Interviewer: The target is a DUF1801 domain-containing protein from Nocardioides: MARKFADVESYLASFPDDVRAVLEAVRRAVLRAVPDAEETIAYDMPTYRLDGTALVHFAGWTTFVSLYPMPVFEGALETELAAYRATRGTGRFPLDRPIPYDLIEQVVRAMAAARS

The starting nanobody, numbered sequentially: QVQLQESGGGLVQPGGSLRLSCAASGFTLDDFRLRWYRQAPGEEREFVAFIIVFADSTNYADSVKGRFTISRDNGKNTLYLQMNSLKPEDTAVYFCVATDIDNDDSWGQGTQVTVSS

The predicted pose of the binder on its target:
């Protein structure tokens, strides 16, 4: 049966310590980009909403962290994201190498700016 | 009411292929996180694959990666699992699952896949 989580804190607590630390850092990066976002759980994933609509989700997996959606950007940002693009709309960040928290923050900030 | 109905299971020899279908009614696939799970006799349900339609994202359990492909047909409101290079350890009841924005799951009734050596 799929596990259900009341909030992001309980979601993060369900992971082993090392993965949890990474996910906590991803959470912090998202909130730095969008400090006014409502943090919740949707589709069984940590979810960040602006003005009542979902902006971004992330999820922890056995070997990577994913970010949904990750739209296609232009210029230098997309050049940096290319290594992490799993599908057109998905960011995938392997756990066996450093997670680019600053890049994640830039992506989320760019997504939020495009909403206006 | 969200309803899911699996079909396409059956008996197949090792190395064979099957295509499972999951017909959805009461919702559109775009509104859900969609998954396939399986359960062998005496075991817990095991994740097989997921698709998140709004992110164009798919992922697979390591045990099926490269052999199974999850896909959808929005015109038929149907989720698919193409299973190739089947092995006896793939023998299980296969379930499709839809999770909505409120984190509510809808499960299908399951379809039996038997891979006999």

Designer: All structures and binding effects here are computed predictions, and none is an experimental measurement.

Interviewer: The first candidate is F54L, in the binder's CDR2. What does it do?

Designer: The starting design has no reliable pose, so F54 has no known partner. Trading its ring for leucine is computed to be unfavorable. The placement stays uncertain, leaving no contacts to explain why.

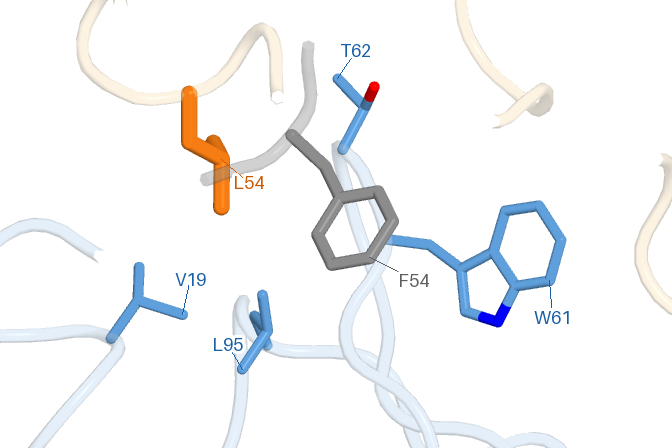
F54L near target V19, W61, T62 and L95, with the old binder overlaid on the new pose (old side chain gray, new orange, target blue). Here and below, any dashes link polar atoms that lie close in one sampled model; the text goes by what most predictions agree on, which may be fewer bonds.

Interviewer: What about N103Y, in CDR3?

Designer: N103 has no dependable contacts either. With tyrosine replacing the small amide, the modelled interaction gets weaker, and the binder still finds no settled position.

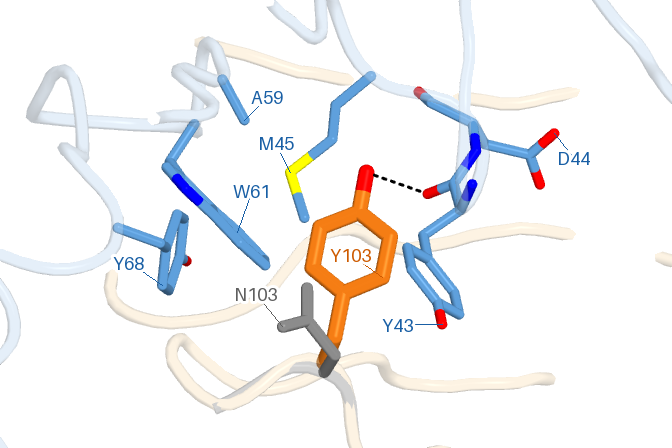
N103Y near target Y43, D44, M45 and W61, with the old binder overlaid on the new pose.

Interviewer: Suppose F50Y, F54L and T58H go into CDR2 together.

Designer: None of the original residues can be assigned a partner. The combination is expected to reduce affinity, and without a trustworthy pose the cause is unclear. The starting design remains the parent.

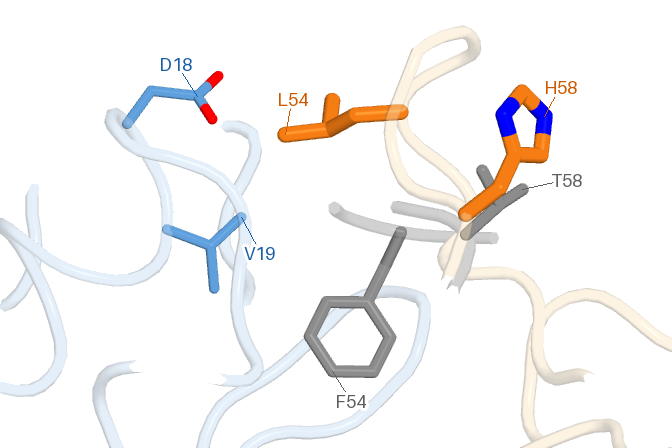
F54L and T58H near target D18 and V19, with the old binder overlaid on the new pose.

Interviewer: And S57D, in the same loop?

Designer: The serine's contacts are likewise unknown. This edit is predicted to stabilize the complex, and it enters the parent. A defined pose emerges, in which D57 forms a salt bridge with target R92, hydrogen bonds to Y68, and rests against Y68 and T90. The carboxylate probably anchors the loop by pairing with a positive charge, which neutral serine cannot do.

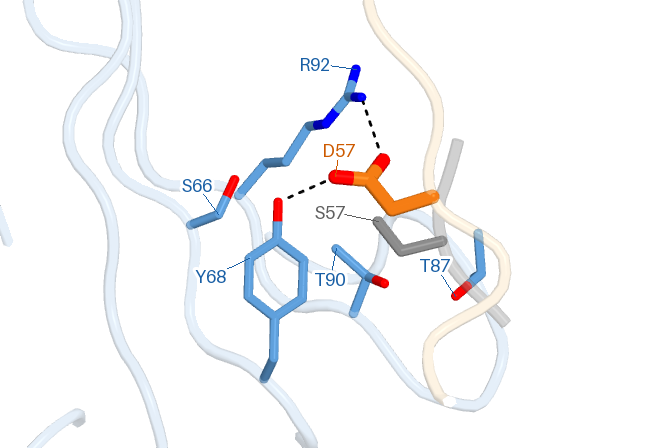
S57D with target S66, Y68, T87, T90 and R92.

Interviewer: Next come R33I in CDR1, I52L in CDR2, and D57V.

Designer: Besides D57's links to target R92 and Y68, these touch two other areas. Binder R33 hydrogen bonds to the backbone of target Y43 and lies against Y43 and W61, while binder I52 meets target M45 and Y68. The modelled interaction gets much weaker, and the pose becomes unreliable. Valine cannot form a salt bridge, a plausible cause, though the other edits may contribute.

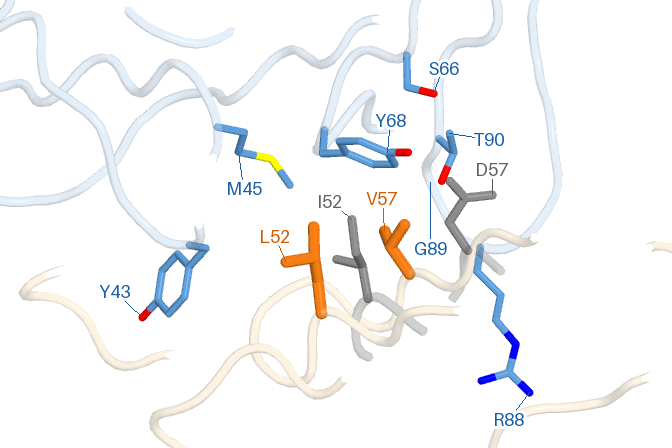
D57V and I52L with target Y43, M45, S66, Y68 and T90.

Interviewer: How does the parent respond to R33M, F50W and N103R?

Designer: R33 sits by target Y43, and binder F50 leans on target W61. Binder N103 hydrogen bonds to the target backbone at I41, Y43 and D44, contacts I41 and A42, and bonds to K4 through its own backbone. The set is computed to be unfavorable, with no clear pose remaining. Arginine may be too long for asparagine's niche, but no single edit can be blamed.

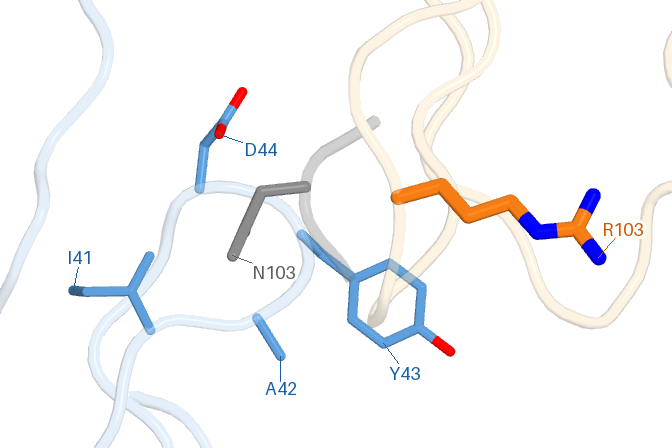
N103R overlaid on the parent's pose, with target I41, A42, Y43 and D44.

Interviewer: Take V53P and D57S in CDR2, with I101L in CDR3.

Designer: V53 has no consistent partner, D57 pairs with target R92, and I101 rests on target Y43. These edits are expected to reduce affinity sharply, and the docking turns uncertain. Returning to serine gives up the charge that established the pose, which may be explanation enough. Proline could also distort the loop.

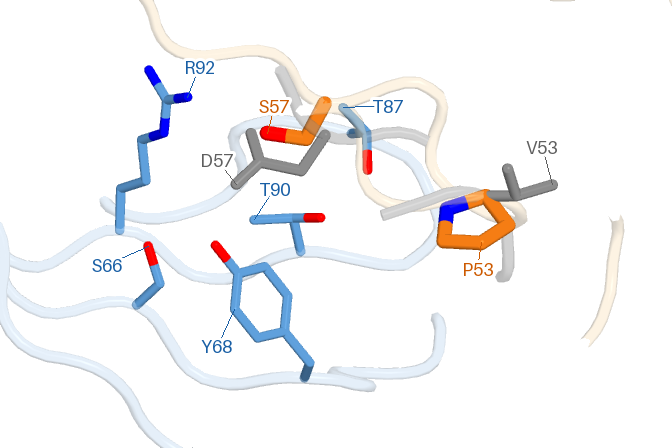
D57S and V53P overlaid on the parent's pose, with target S66, Y68, T87, T90 and R92.

Interviewer: What does D57T do by itself?

Designer: It replaces the acid that engages target R92, Y68 and T90. The edit is predicted to destabilize the complex greatly, and no dependable pose survives. Here position 57 alone is responsible. Threonine, like serine, can hydrogen bond, so a small polar group seems insufficient without the negative charge.

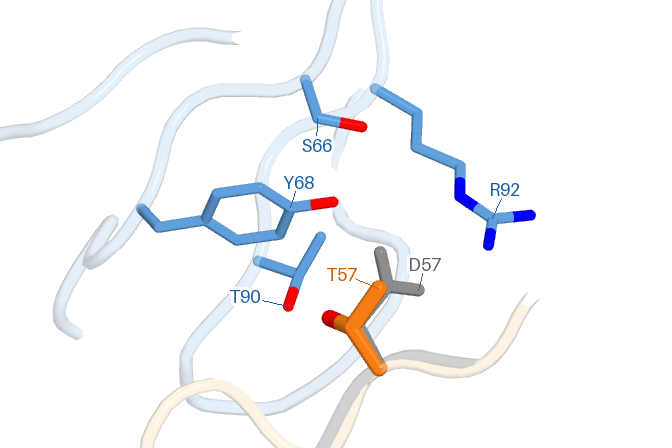
D57T overlaid on the parent's pose, with target S66, Y68, T90 and R92.

Interviewer: Another candidate combines R33Y, A55R and D57L.

Designer: R33 holds target Y43, and D57 holds R92. A55, in CDR2, nestles against target Y68, its backbone hydrogen bonding to T87 and T90. The result is computed to be strongly unfavorable, and the placement is unresolved. Leucine removes the acid, and arginine may crowd alanine's site, but their effects cannot be separated.

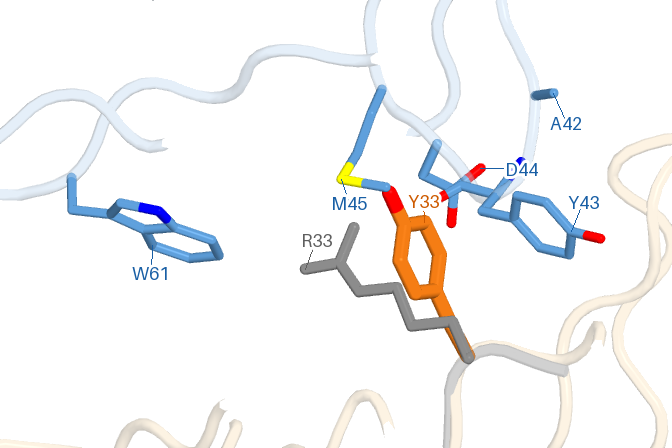
R33Y overlaid on the parent's pose, with target A42, Y43, D44, M45 and W61.

Interviewer: How about F50I, I52K and D57E?

Designer: The old residues cover target W61, the M45 and Y68 patch, and R92, respectively. The modelled interaction gets far weaker, without a credible pose. Glutamate keeps the charge but may reach too far, and lysine brings a charge to a nonpolar patch. With F50 changing too, this does not show that glutamate alone would be harmful.

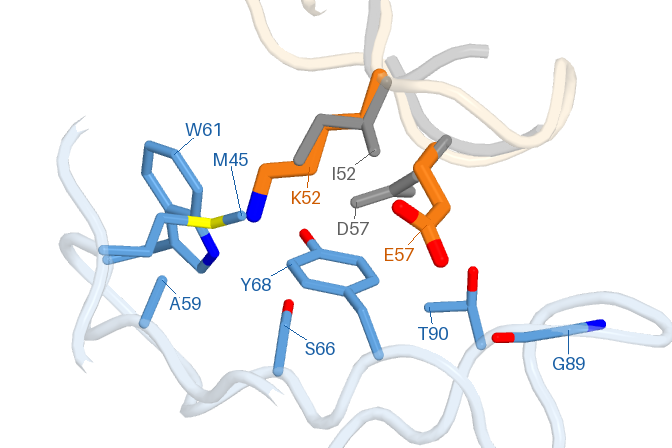
D57E and I52K overlaid on the parent's pose, with target M45, W61, S66, Y68 and T90.

Interviewer: And R33Y, I101L and N103G?

Designer: R33 and I101 both contact target Y43, while N103 bonds to the surrounding backbone. A large drop in affinity is expected, and the pose is lost even with D57 present. That suggests the binder also needs its grip around Y43. Glycine has no side chain to make asparagine's hydrogen bonds, though any of these edits could matter.

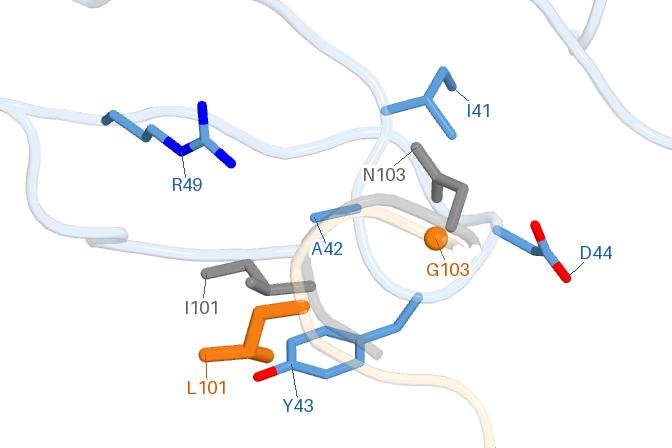
N103G and I101L overlaid on the parent's pose, with target I41, A42, Y43, D44 and R49.

Interviewer: What happens with I52T, D57S and, in CDR3, D100I?

Designer: I52 lies on target M45 and Y68, D57 pairs with R92, and D100 only grazes Y43. The combination is predicted to destabilize the complex severely, leaving no firm placement. Loss of the acid at 57 is again a likely cause, and threonine offers less nonpolar surface at 52. The parent still carries only S57D.

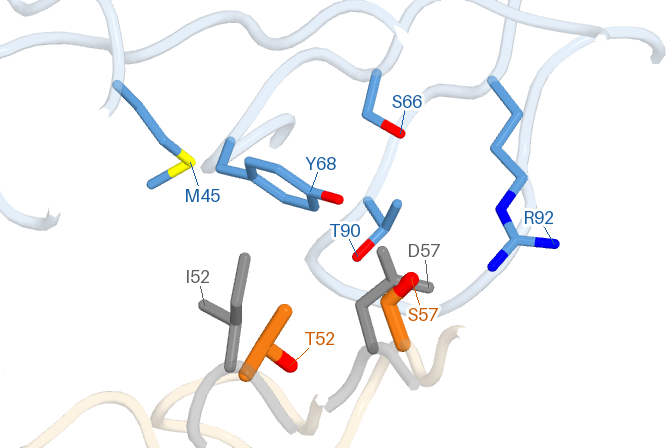
D57S and I52T overlaid on the parent's pose, with target M45, S66, Y68, T90 and R92.

Interviewer: Consider F32A in CDR1, along with F50Y and D100N.

Designer: F32 and D100 just brush target Y43, and F50 rests on W61. The modelled interaction gets stronger, so this becomes the parent. A32 stays marginal and Y50 keeps the W61 contact, but N100 now bonds backbone to backbone with Y43, and binder D105 reaches target K4. Binder D31 loses its bond to Y43, and N103 loses its I41 bond and A42 contact. The loops may be settling differently, though no edit earns the credit alone.

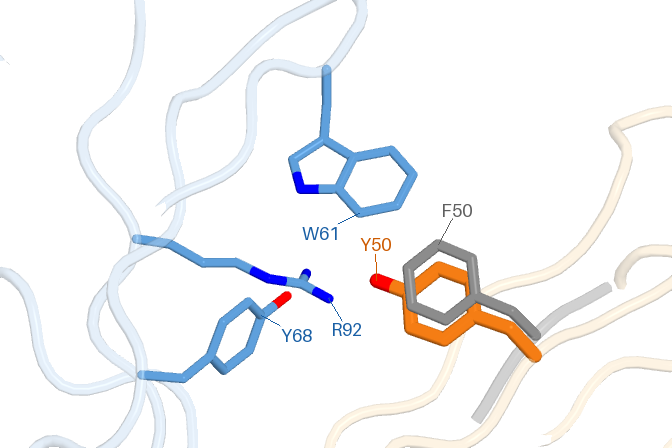
F50Y with target W61, Y68 and R92.

Interviewer: From there, what does Y50I do?

Designer: Y50 lies against target W61. Isoleucine is computed to be unfavorable, although it still touches W61 and binder D31 gains a hydrogen bond to target Y43. A flat ring probably suits the tryptophan better than a branched side chain does.

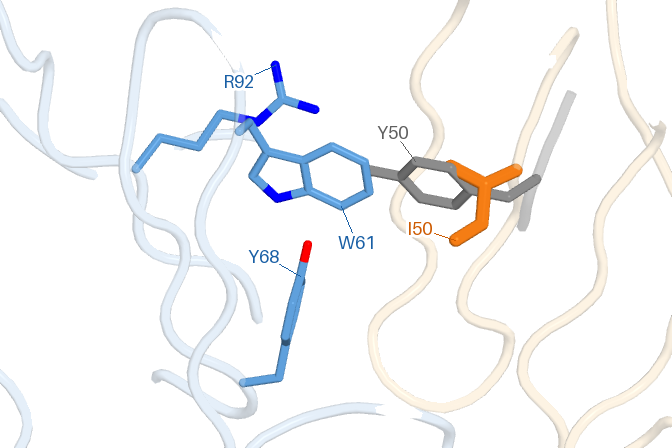
Y50I with target W61, Y68 and R92.

Interviewer: And A32Y?

Designer: A32 hardly contacts target Y43. The edit is expected to reduce affinity, so alanine stays. Tyrosine makes little contact itself, but its neighbors return to the pattern seen with F32. D31 and N103 recover their earlier contacts, while N100 loses its backbone bond to Y43 and D105 leaves K4. A bulky ring at 32 seems to act indirectly, by shifting the loops.

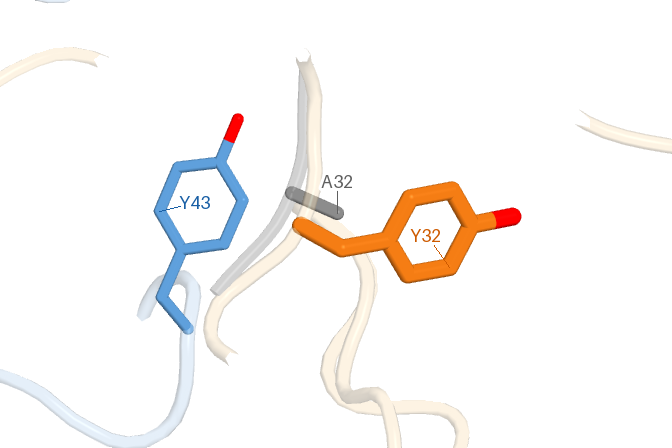
A32Y with target Y43.

Interviewer: What about R33S, Y50F and N100D?

Designer: R33 contacts target Y43 and bonds to its backbone, Y50 rests on W61, and N100 makes the backbone bond with Y43. These edits are predicted to stabilize the complex greatly, and they are kept. S33 and D100 preserve those Y43 interactions, while F50 now spans M45, W61 and Y68. Binder R35 gains a bond to the Y43 backbone and contact with D44, and framework F47 reaches W61. Binder I52 leaves target M45, and F54 leaves H57.

Positions 50 and 100 are back to their starting residues, so serine is the new ingredient. It may make room for R35 and F50, although it never appears as a lone edit.

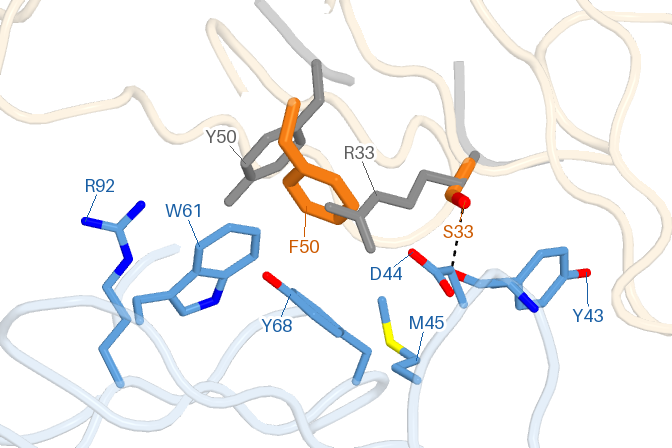
Y50F and R33S with target Y43, D44, M45, W61, Y68 and R92.

Interviewer: Which design is best overall?

Designer: That one, carrying F32A, R33S and S57D. Its interface is confidently modelled, and its predicted binding is far stronger than the starting design's.

Its sequence is: QVQLQESGGGLVQPGGSLRLSCAASGFTLDDASLRWYRQAPGEEREFVAFIIVFADDTNYADSVKGRFTISRDNGKNTLYLQMNSLKPEDTAVYFCVATDIDNDDSWGQGTQVTVSS

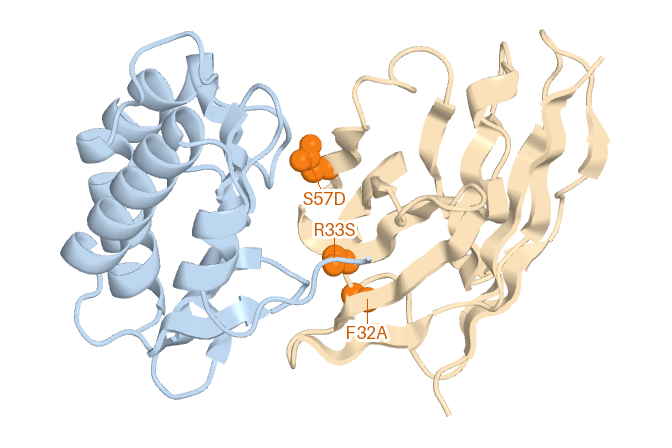
The whole complex, with the target pale blue, the binder pale orange, and side chains that differ from the start as orange spheres.

Interviewer: So what does this target want from a binder?

Designer: The predictions most clearly favor aspartate at binder position 57, facing target R92 and Y68. Beside it, they favor nonpolar cover for the target's M45, W61 and Y68, with a ring at 50, preferably phenylalanine in this setting. Binder F47, I52, F54 and A55 extend that surface, though their individual roles are less certain.

Around target Y43, the favored design bonds to exposed backbone through S33, R35, D100 and N103, with I101 lying against the tyrosine. Binder R35 forms a salt bridge with target D44, as D105 does with K4. Small residues at 32 and 33 appear to suit this arrangement.

The predictions argue against a neutral residue at 57, a bulky ring at 32 and isoleucine at 50. More tentatively, since the evidence comes largely from combined edits, they discourage polar or charged residues at 52, large hydrophobic ones at 33, and replacing N103.